Target, a GNAT family protein from Betaproteobacteria: MNIRRLLVSDAPAVQALRLAGLLEAPTAFGSSHEEEKDWPTSVVATLLQHGVDLAFFGAFRAQSLIGAVAFDRERVTHRSHKGLIWGMYVLPDYRSMGVARALLAHLLAFAADVPGVRQLNATVNSGNAIALRLFESFGFRAFGVEPDAMFIAGQFHSETHLCLHLSSTSTR

Starting design, a 67-residue minibinder: MERVAIAIMKIAKDLGLIRRRMRVIAAIIKKIKNEPLSPEEVKELVEEYLSDEPDVEDFLEELKKEL

The predicted pose of the binder on its target:
């Protein structure tokens, strides 16, 4: 298994992974399969263009993309010390093999080198105990539960908000 | 067509709207993909969908360069 930053050339694989996740685990995403299924691949490629403020990381088994996660820095000046983690998804057949842990570790190493970023925030479906334990194992701490955050397939879903303060590299 | 959708996504990325407004951005792109719209119609669509977004004027200013 290999973890690397996703590039523009990965757009078809990223799109396929995202569409699979939107069907399989809709509570993990802020949009729906119906909303994204007809996007041109070039639109997805735009998200993958190089930059420090938005970066996607992928887990590969051989040449197949099996999981991904995004780092997304807040652009507003008063909030620019914050990085958001979103889009964490691992294909069902590759779960419980340390893939999500490896993705998050890689993202944290990247974030530690982004000047001015001092904390990471994540939002997880409150019913996803595996994801909650994963984030907590890296030192994330829950600070709130948003009741009825999403309404999907006739059911309300709460979201847990978590934060990790990055250790003292702030002088760099 | 596709050029406008790329522009919408690029502007949303640059303004930091992807995570925060993903559903709205996705809905805009879906509508543009399904129907040829004039530049003015695209502007009106963005104004409607992002009417409560503080950055909507910056968004429209950047979008104008692509239309």
């Amino acid at each position: 298994m290999n973890i690397r930053r996703l590039l523009v050339s990965d757009a078809p694989a990223v799109q396929a992974l995202r569409l699979a996740g939107l069907l399989e685990a809709p509570t993990a995403f802020g949009s729906s399969h119906e909303e994204e299924k007809d996007w041109p691949t070039s639109v997805v490629a735009t998200l993958l263009q190089h930059g420090v403020d938005l970066a996607f990381f992928g887990a590969f088994r051989a040449q197949s993309l099996i999981g991904a996660v995004a780092f997304d820095r807040e652009r507003v000046t008063h909030r620019s010390h914050k990085g958001l983690i979103w889009g964490m998804y691992v294909l069902p057949d590759y779960r419980s093999m340390g893939v999500a842990r490896a993705l998050l570790a890689h993202l944290l190493a990247f974030a530690a080198d982004v000047p001015g970023v001092r904390q990471l925030n994540a939002t997880v479906n409150s019913g996803n105990a595996i994801a909650l334990r994963l984030f907590e194992s890296f030192g994330f701490r829950a600070f709130g539960v948003e009741p009825d955050a999403m309404f999907i397939a006739g059911q309300f879903h709460s979201e847990t908000h978590l934060c990790l303060h990055l250790s003292s590299t702030s002088t760099r | 067509m596709e050029r406008v959708a790329i522009a919408i996504m690029k502007i949303a990325k640059d303004l930091g709207l992807i995570r925060r407004r993903m559903r709205v951005i996705a809905a805009i792109i879906k509508k543009i993909k399904n129907e040829p719209l004039s530049p003015e119609e695209v502007k009106e669509l963005v104004e409607e969908y992002l009417s409560d977004e503080p950055d909507v004027e910056d968004f429209l200013e950047e979008l104008k360069k692509e239309l």

The site centres on the target's largely nonpolar W39, V43, L47, L54 and W86, bordered by charged residues such as E34, E35 and R75. Binder helix 1 lies along the target's stretch from W39 to L47, the following loop reaches target L84 and W86, and helix 2 meets target W39, W86 and the two glutamates. All structures and outcomes here come from computation, not from measurement.

## Variant 1: D14Y

D14, in binder helix 1, only grazes target R75. If it is mutated to tyrosine, the binder is predicted to bind less strongly. Y14 makes the same marginal contact, so the contacts do not explain the loss. The starting sequence remains the working design.

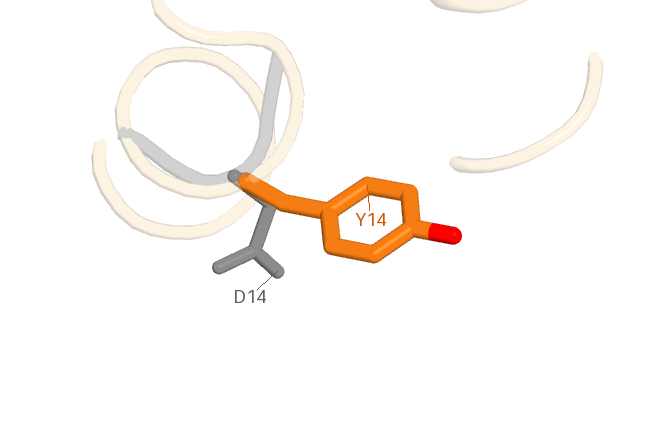
D14Y, with the old side chain gray and the new one orange; target residues, blue in the close-ups, are too distant to appear here. In every panel, a dashed line is a polar contact in that particular model; the text follows the consensus of the predictions, so the two can differ.

## Variant 2: L15E

The binder is changed by L15E, at a helix 1 leucine that also just brushes target R75. What follows is impaired predicted binding. E15 engages R75 no further, although binder K13 gains contact with target L47 and binder K33 hydrogen-bonds to the backbone of target D38. The leucine may matter to the binder's own fold, and it stays.

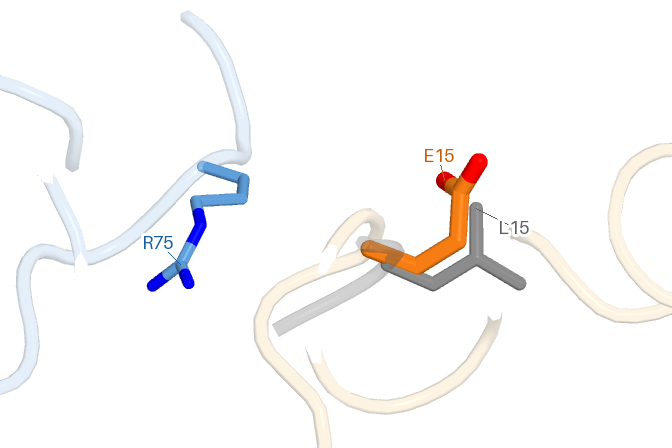
L15E beside target R75.

## Variant 3: M22F

M22, in binder helix 2, rests against target W86. M22F leaves the modelled hold on the target looser than in the working design. The ring lies against target S31, E36 and W39 instead. Giving up W86 while putting a purely nonpolar ring beside a glutamate is probably a poor trade, and methionine is retained.

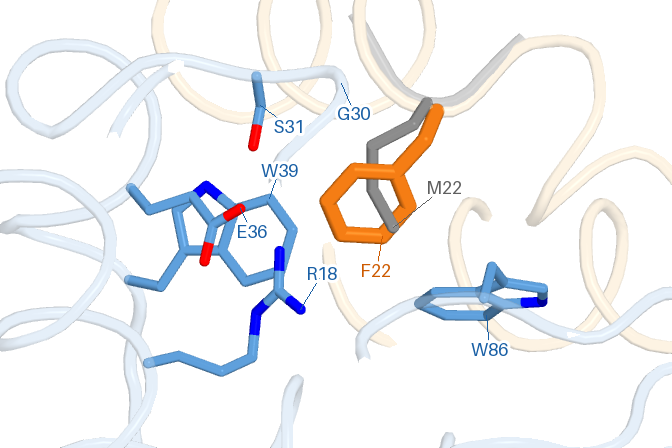
M22F among target R18, S31, E36, W39 and W86.

## Variant 4: E2D

Binder E2, in helix 1, touches target P40 and hydrogen-bonds to target S42. Consider E2D, which is predicted to leave binding about the same. The shorter aspartate keeps neither contact, suggesting that they contribute little. The mutation is not carried forward.

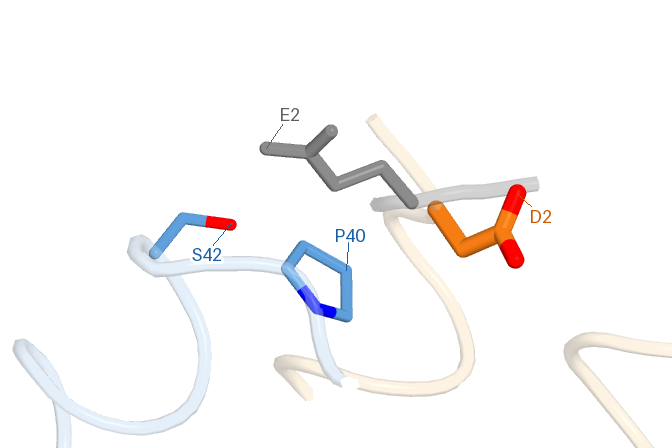
E2D with target P40 and S42.

## Variant 5: D55Q

D55 sits in a binder loop and has no lasting contact with the target. Variant D55Q shows a gain in computed affinity. Q55 has no stable partner in this model either, so the cause is unclear, though shedding a negative charge might help against a site with several acidic residues. D55Q enters the working design.

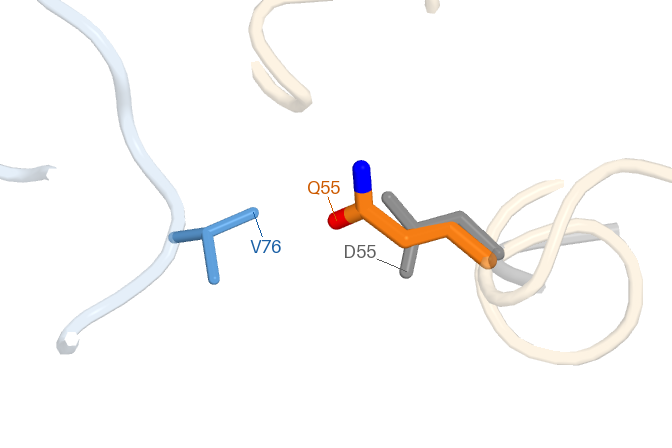
D55Q near target V76.

## Variant 6: R20K

R20, in the loop between binder helices 1 and 2, has no consistent target partner. If it becomes lysine, the binder is expected to bind about as strongly. K20 forms a salt bridge with target E74, but such a pair may barely repay the cost of displacing water. Arginine stays.

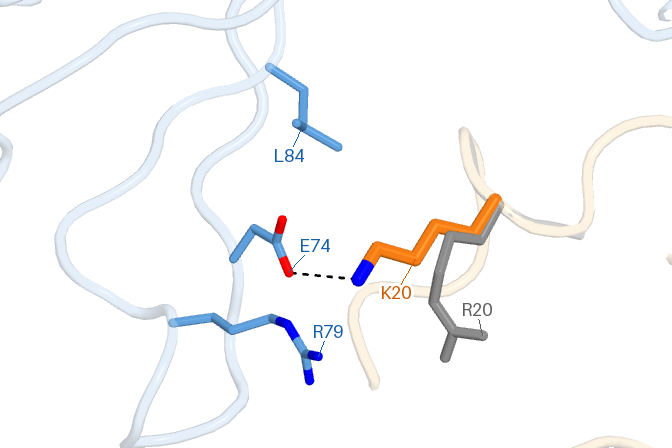
R20K with target E74, R79 and L84.

## Variant 7: M22K

The binder is changed by M22K, where methionine currently touches target G30, S31 and W86. The predicted result is weaker binding. Lysine keeps those contacts but brings its positive charge close to target R18. Repulsion and partial burial of the charge are the likely costs, and the mutation is dropped.

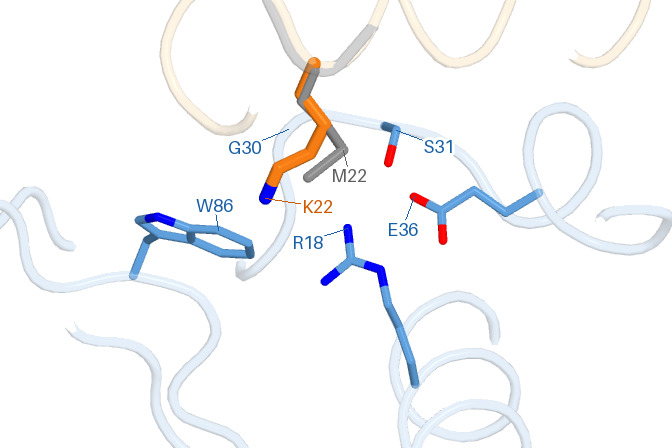
M22K among target R18, G30, S31, E36 and W86.

## Variant 8: A5Q, R19G, K30H

Binder A5, in helix 1, skims target V43; loop residue R19 lies on target L84 and W86; and K30, in helix 2, forms a salt bridge with target E34. Together, A5Q, R19G and K30H leave the predicted hold tighter.

Q5 lightly touches target P40 and V43, and H30 rests on target E34 and E35. The backbones of binder G19 and I18 now hydrogen-bond to target D72, binder R20 pairs with target E74, and binder I6 reaches target V43. Binder K13 and K33 lose contacts with target T46 and P40, respectively. Glycine's flexibility may let the loop settle against D72, but no single mutation can be credited. All three are kept.

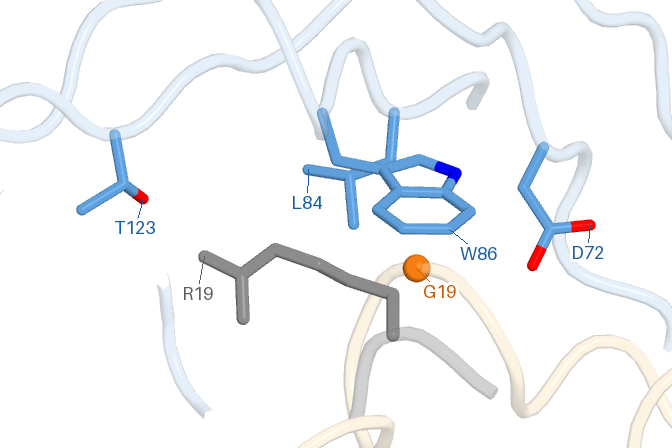
R19G with target D72, L84, W86 and T123.

## Variant 9: R20K

Binder R20 now has a salt bridge to target E74 and leans on target L84. Consider R20K in this setting, where it has little effect on modelled binding. Lysine preserves both interactions while sitting near the like charge of target R79. The two basic residues appear interchangeable, and the working design is unchanged.

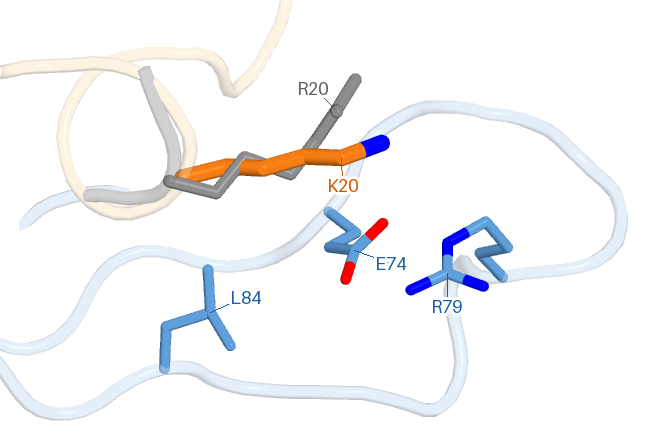
R20K beside target E74, R79 and L84.

## Variant 10: K13V

K13, in binder helix 1, contacts target L54, hydrogen-bonds to the backbone of target Q49, and bonds through its own backbone to target R75. Variant K13V shows essentially no change in predicted affinity. Valine loses Q49, keeps L54 and R75, and adds target L47, so nonpolar contact may offset the lost hydrogen bond. This variant is not adopted.

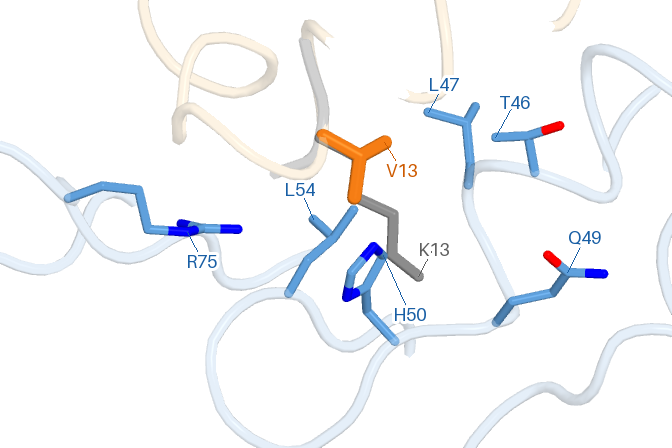
K13V among target L47, Q49, L54 and R75.

## Variant 11: R23I, A27V, Q55M

In binder helix 2, R23 touches target G30 and pairs with target E159, while A27 grazes target E35. Binder loop residue Q55 now rests on target V76. If the binder takes R23I, A27V and Q55M, it is predicted to bind far less strongly.

I23 keeps G30 without the salt bridge, V27 presses on E35, and M55 stays on V76. Binder M22 gains target W39, and binder I6 loses target V43. Two β-branched residues may strain helix 2 or crowd the interface, but the three effects cannot be separated. None is kept.

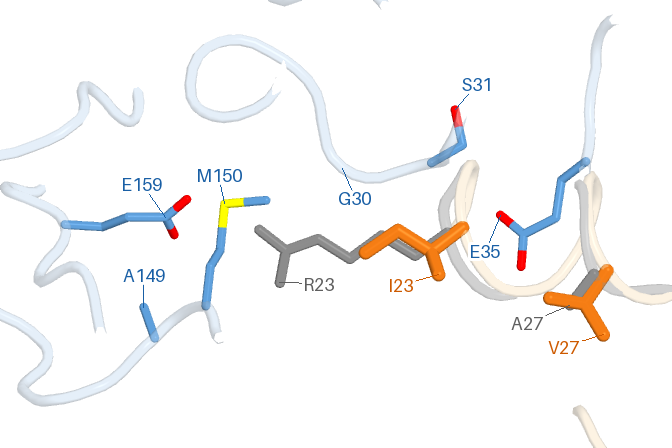
R23I and A27V with target G30, S31, E35 and E159.

## Variant 12: I6V, K13V, R23G

The binder is changed by I6V, K13V and R23G. Beforehand, I6 in helix 1 touches target S42 and V43, K13 meets target Q49, L54 and R75, and R23 meets target G30 and E159. What follows is enhanced predicted binding.

V6 keeps its partners, V13 keeps L54 and R75, and G23 only skims target G30, S31 and E35. Binder M22 gains target W39. The E159 salt bridge thus looks dispensable, and smaller side chains may let the helices seat better. Since K13V alone is neutral, the gain probably needs at least one of the other mutations. All three join the working design.

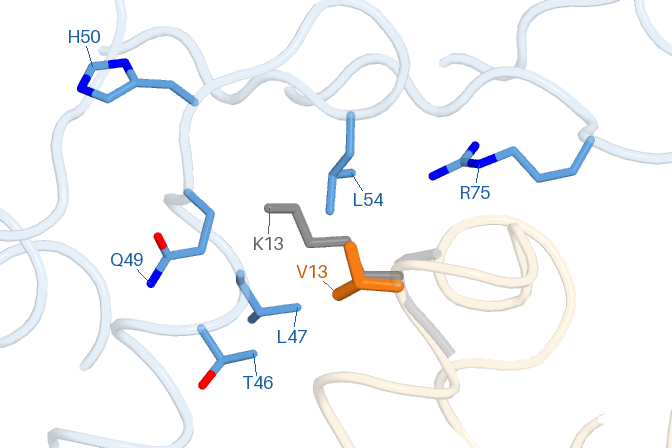
K13V with target T46, L47, Q49, L54 and R75.

## Variant 13: I29V

I29, in binder helix 2, lies against target W39. I29V leaves the computed hold much as it is. Valine still reaches the tryptophan, so the extra carbon of isoleucine seems unimportant. The working design keeps I29.

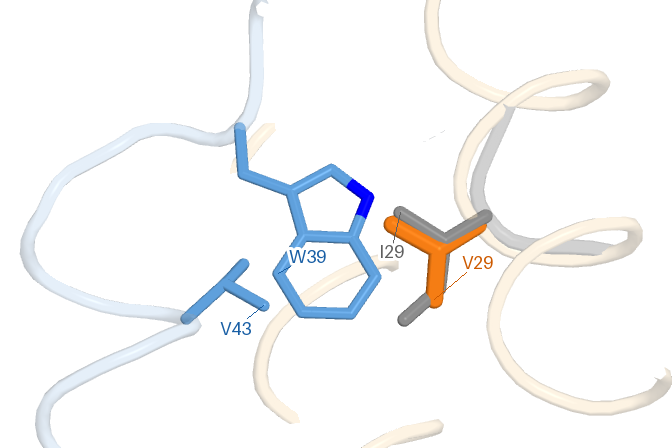
I29V beside target W39 and V43.

## Variant 14: I18A

Binder loop residue I18 contacts target L47, L54 and W86, and its backbone bonds to target D72. Consider I18A, which is predicted to improve binding. Alanine only brushes those residues, and binder R20 eases off target L84, but binder M22 gains target L47 and binder A26 gains target E35. Removing bulk from the loop may allow helix 2 to fit more closely. I18A is carried forward.

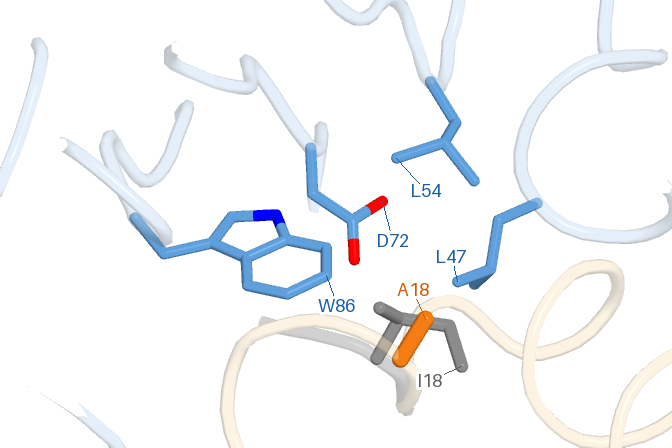
I18A among target L47, L54, D72 and W86.

## Variant 15: D14Q, R20K, V24A

Binder D14 grazes target R75, binder R20 only skims target E74 and L84, and V24 in helix 2 has no regular target contact. The variant combining D14Q, R20K and V24A shows no appreciable change in computed affinity. Q14 and A24 remain peripheral, K20 pairs with E74 near target R79, and binder M22 loses target L47. The effects may be small or may cancel, and none of the mutations is adopted.

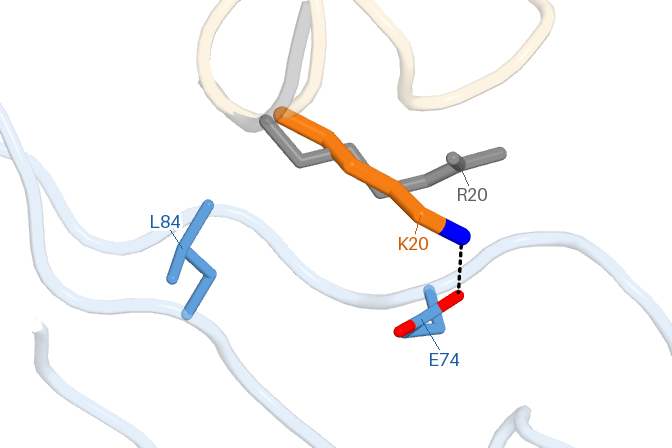
R20K with target E74 and L84.

## Variant 16: R20L

Binder R20 still makes only glancing contact with target E74 and L84. If it becomes leucine, the binder is expected to bind about as strongly. L20 settles against both, while binder M22 loses target L47. Position 20 apparently does not need a charge, though arginine remains in the working design.

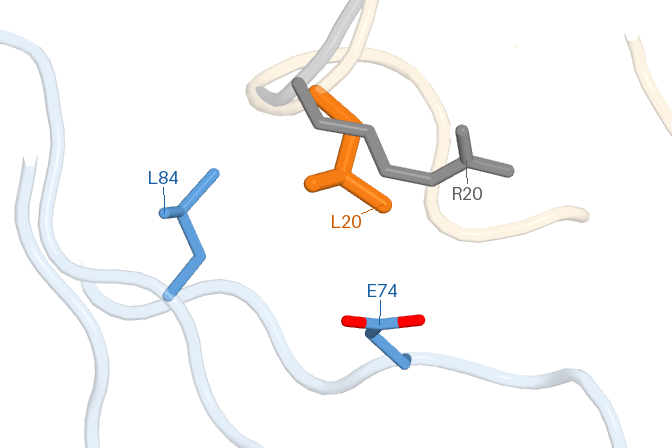
R20L beside target E74 and L84.

## Variant 17: M22Y, H30F, E41D

The binder is changed by M22Y, H30F and E41D. M22 lies on target L47 and W86, H30 lies on target E34 and E35, and E41 in helix 3 has no lasting target contact. The prediction is no net effect on binding.

Y22 hydrogen-bonds to target R18 and E36 and touches target S31, W39 and W86. F30 keeps both glutamates, D41 stays unengaged, and binder A26 loses target E35. Unlike phenylalanine at 22, tyrosine retains W86 and offers its polar neighbours a hydroxyl, which may explain why it is tolerated, although the surrounding sequence also differs. The working design stands.

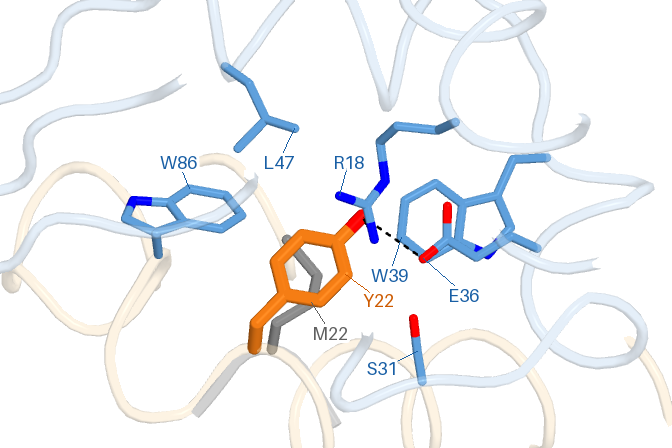
M22Y among target R18, S31, E36, W39, L47 and W86.

## Variant 18: A18R

Binder A18 sits lightly against target L47, L54, D72 and W86. A18R leaves the predicted hold far looser. The arginine turns instead to target L84 and forms a salt bridge with target E74, close to the positive target R79. Binder G19 loses its backbone bond to D72. A long, charged side chain probably cannot occupy the alanine's place and displaces the loop. Alanine stays.

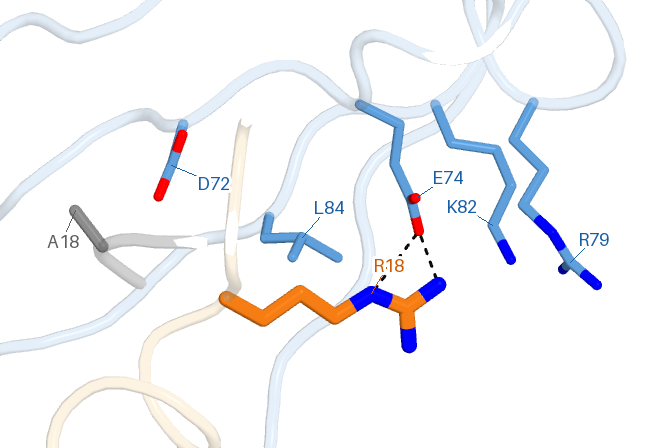
A18R, with the old binder laid onto the new pose, near target D72, E74, R79 and L84.

## Variant 19: M9Y, M22I, H30Y

M9, in binder helix 1, nestles among target W39, V43, T46 and L47. Binder M22 touches target L47 and W86, and binder H30 touches target E34 and E35. Consider M9Y, M22I and H30Y, which together worsen modelled binding.

Y9 loses T46, I22 trades its partners for target G30, and Y30 adds a hydrogen bond to E34. The bond from binder G19 to target D72 disappears. Flexible methionines may fit this surface better than their stiffer replacements, though no mutation is isolated. The variant is set aside.

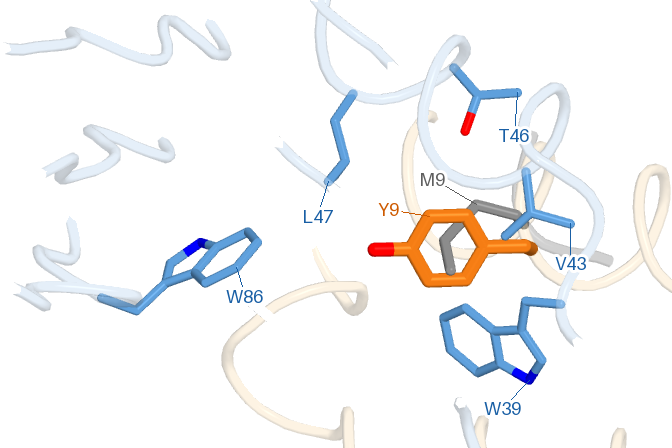
M9Y among target W39, V43, T46, L47 and W86.

## The final design

The best design is variant 14, which carries A5Q, I6V, K13V, I18A, R19G, R23G, K30H and D55Q. It is predicted to bind far better than the starting design, and its interface is modelled with confidence.

Final sequence: MERVQVAIMKIAVDLGLAGRRMGVIAAIIHKIKNEPLSPEEVKELVEEYLSDEPQVEDFLEELKKEL

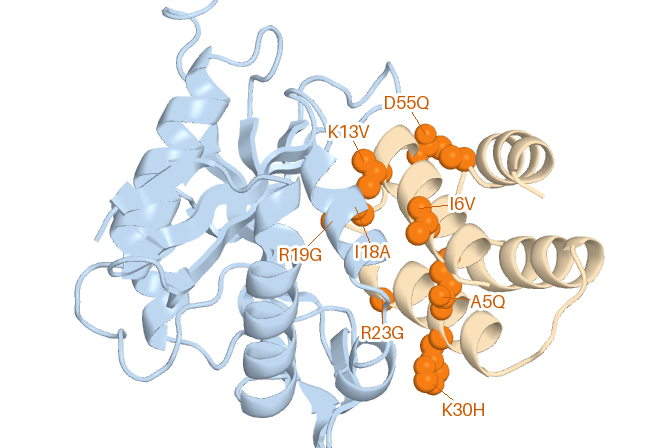
The final complex, with the target pale blue, the binder pale orange and side chains that differ from the start as orange spheres.

## What the target wants from a binder

The predictions favor a nonpolar binder face of modest bulk. In helix 1, V6, M9 and V13 cover the target surface around V43, L47 and L54. In helix 2, A26 and I29 cover target W39, and M22 spans target L47 and W86. Nothing tried at position 22 improves on methionine: phenylalanine and lysine weaken predicted binding, while tyrosine is tolerated in one combination.

They also favor small residues in and near the binder's connecting loop: alanine at 18, and glycine at 19 and 23, with the G19 backbone bonded to target D72. The evidence is clearest for alanine, since each glycine arrives with other mutations. Toward the edges, binder H30 lies on target E34 and E35 without a salt bridge, glutamine is preferred to aspartate at binder position 55, and binder positions 2 and 20 tolerate the changes tried.

The predictions argue against a large or charged residue at binder position 18, positive charge beside target R18, tyrosine at binder position 14, glutamate at 15, and the combination of R23I, A27V and Q55M. Added salt bridges to target E74 bring no predicted gain by themselves, so close fit and backbone hydrogen bonding appear to matter more here than charge pairing.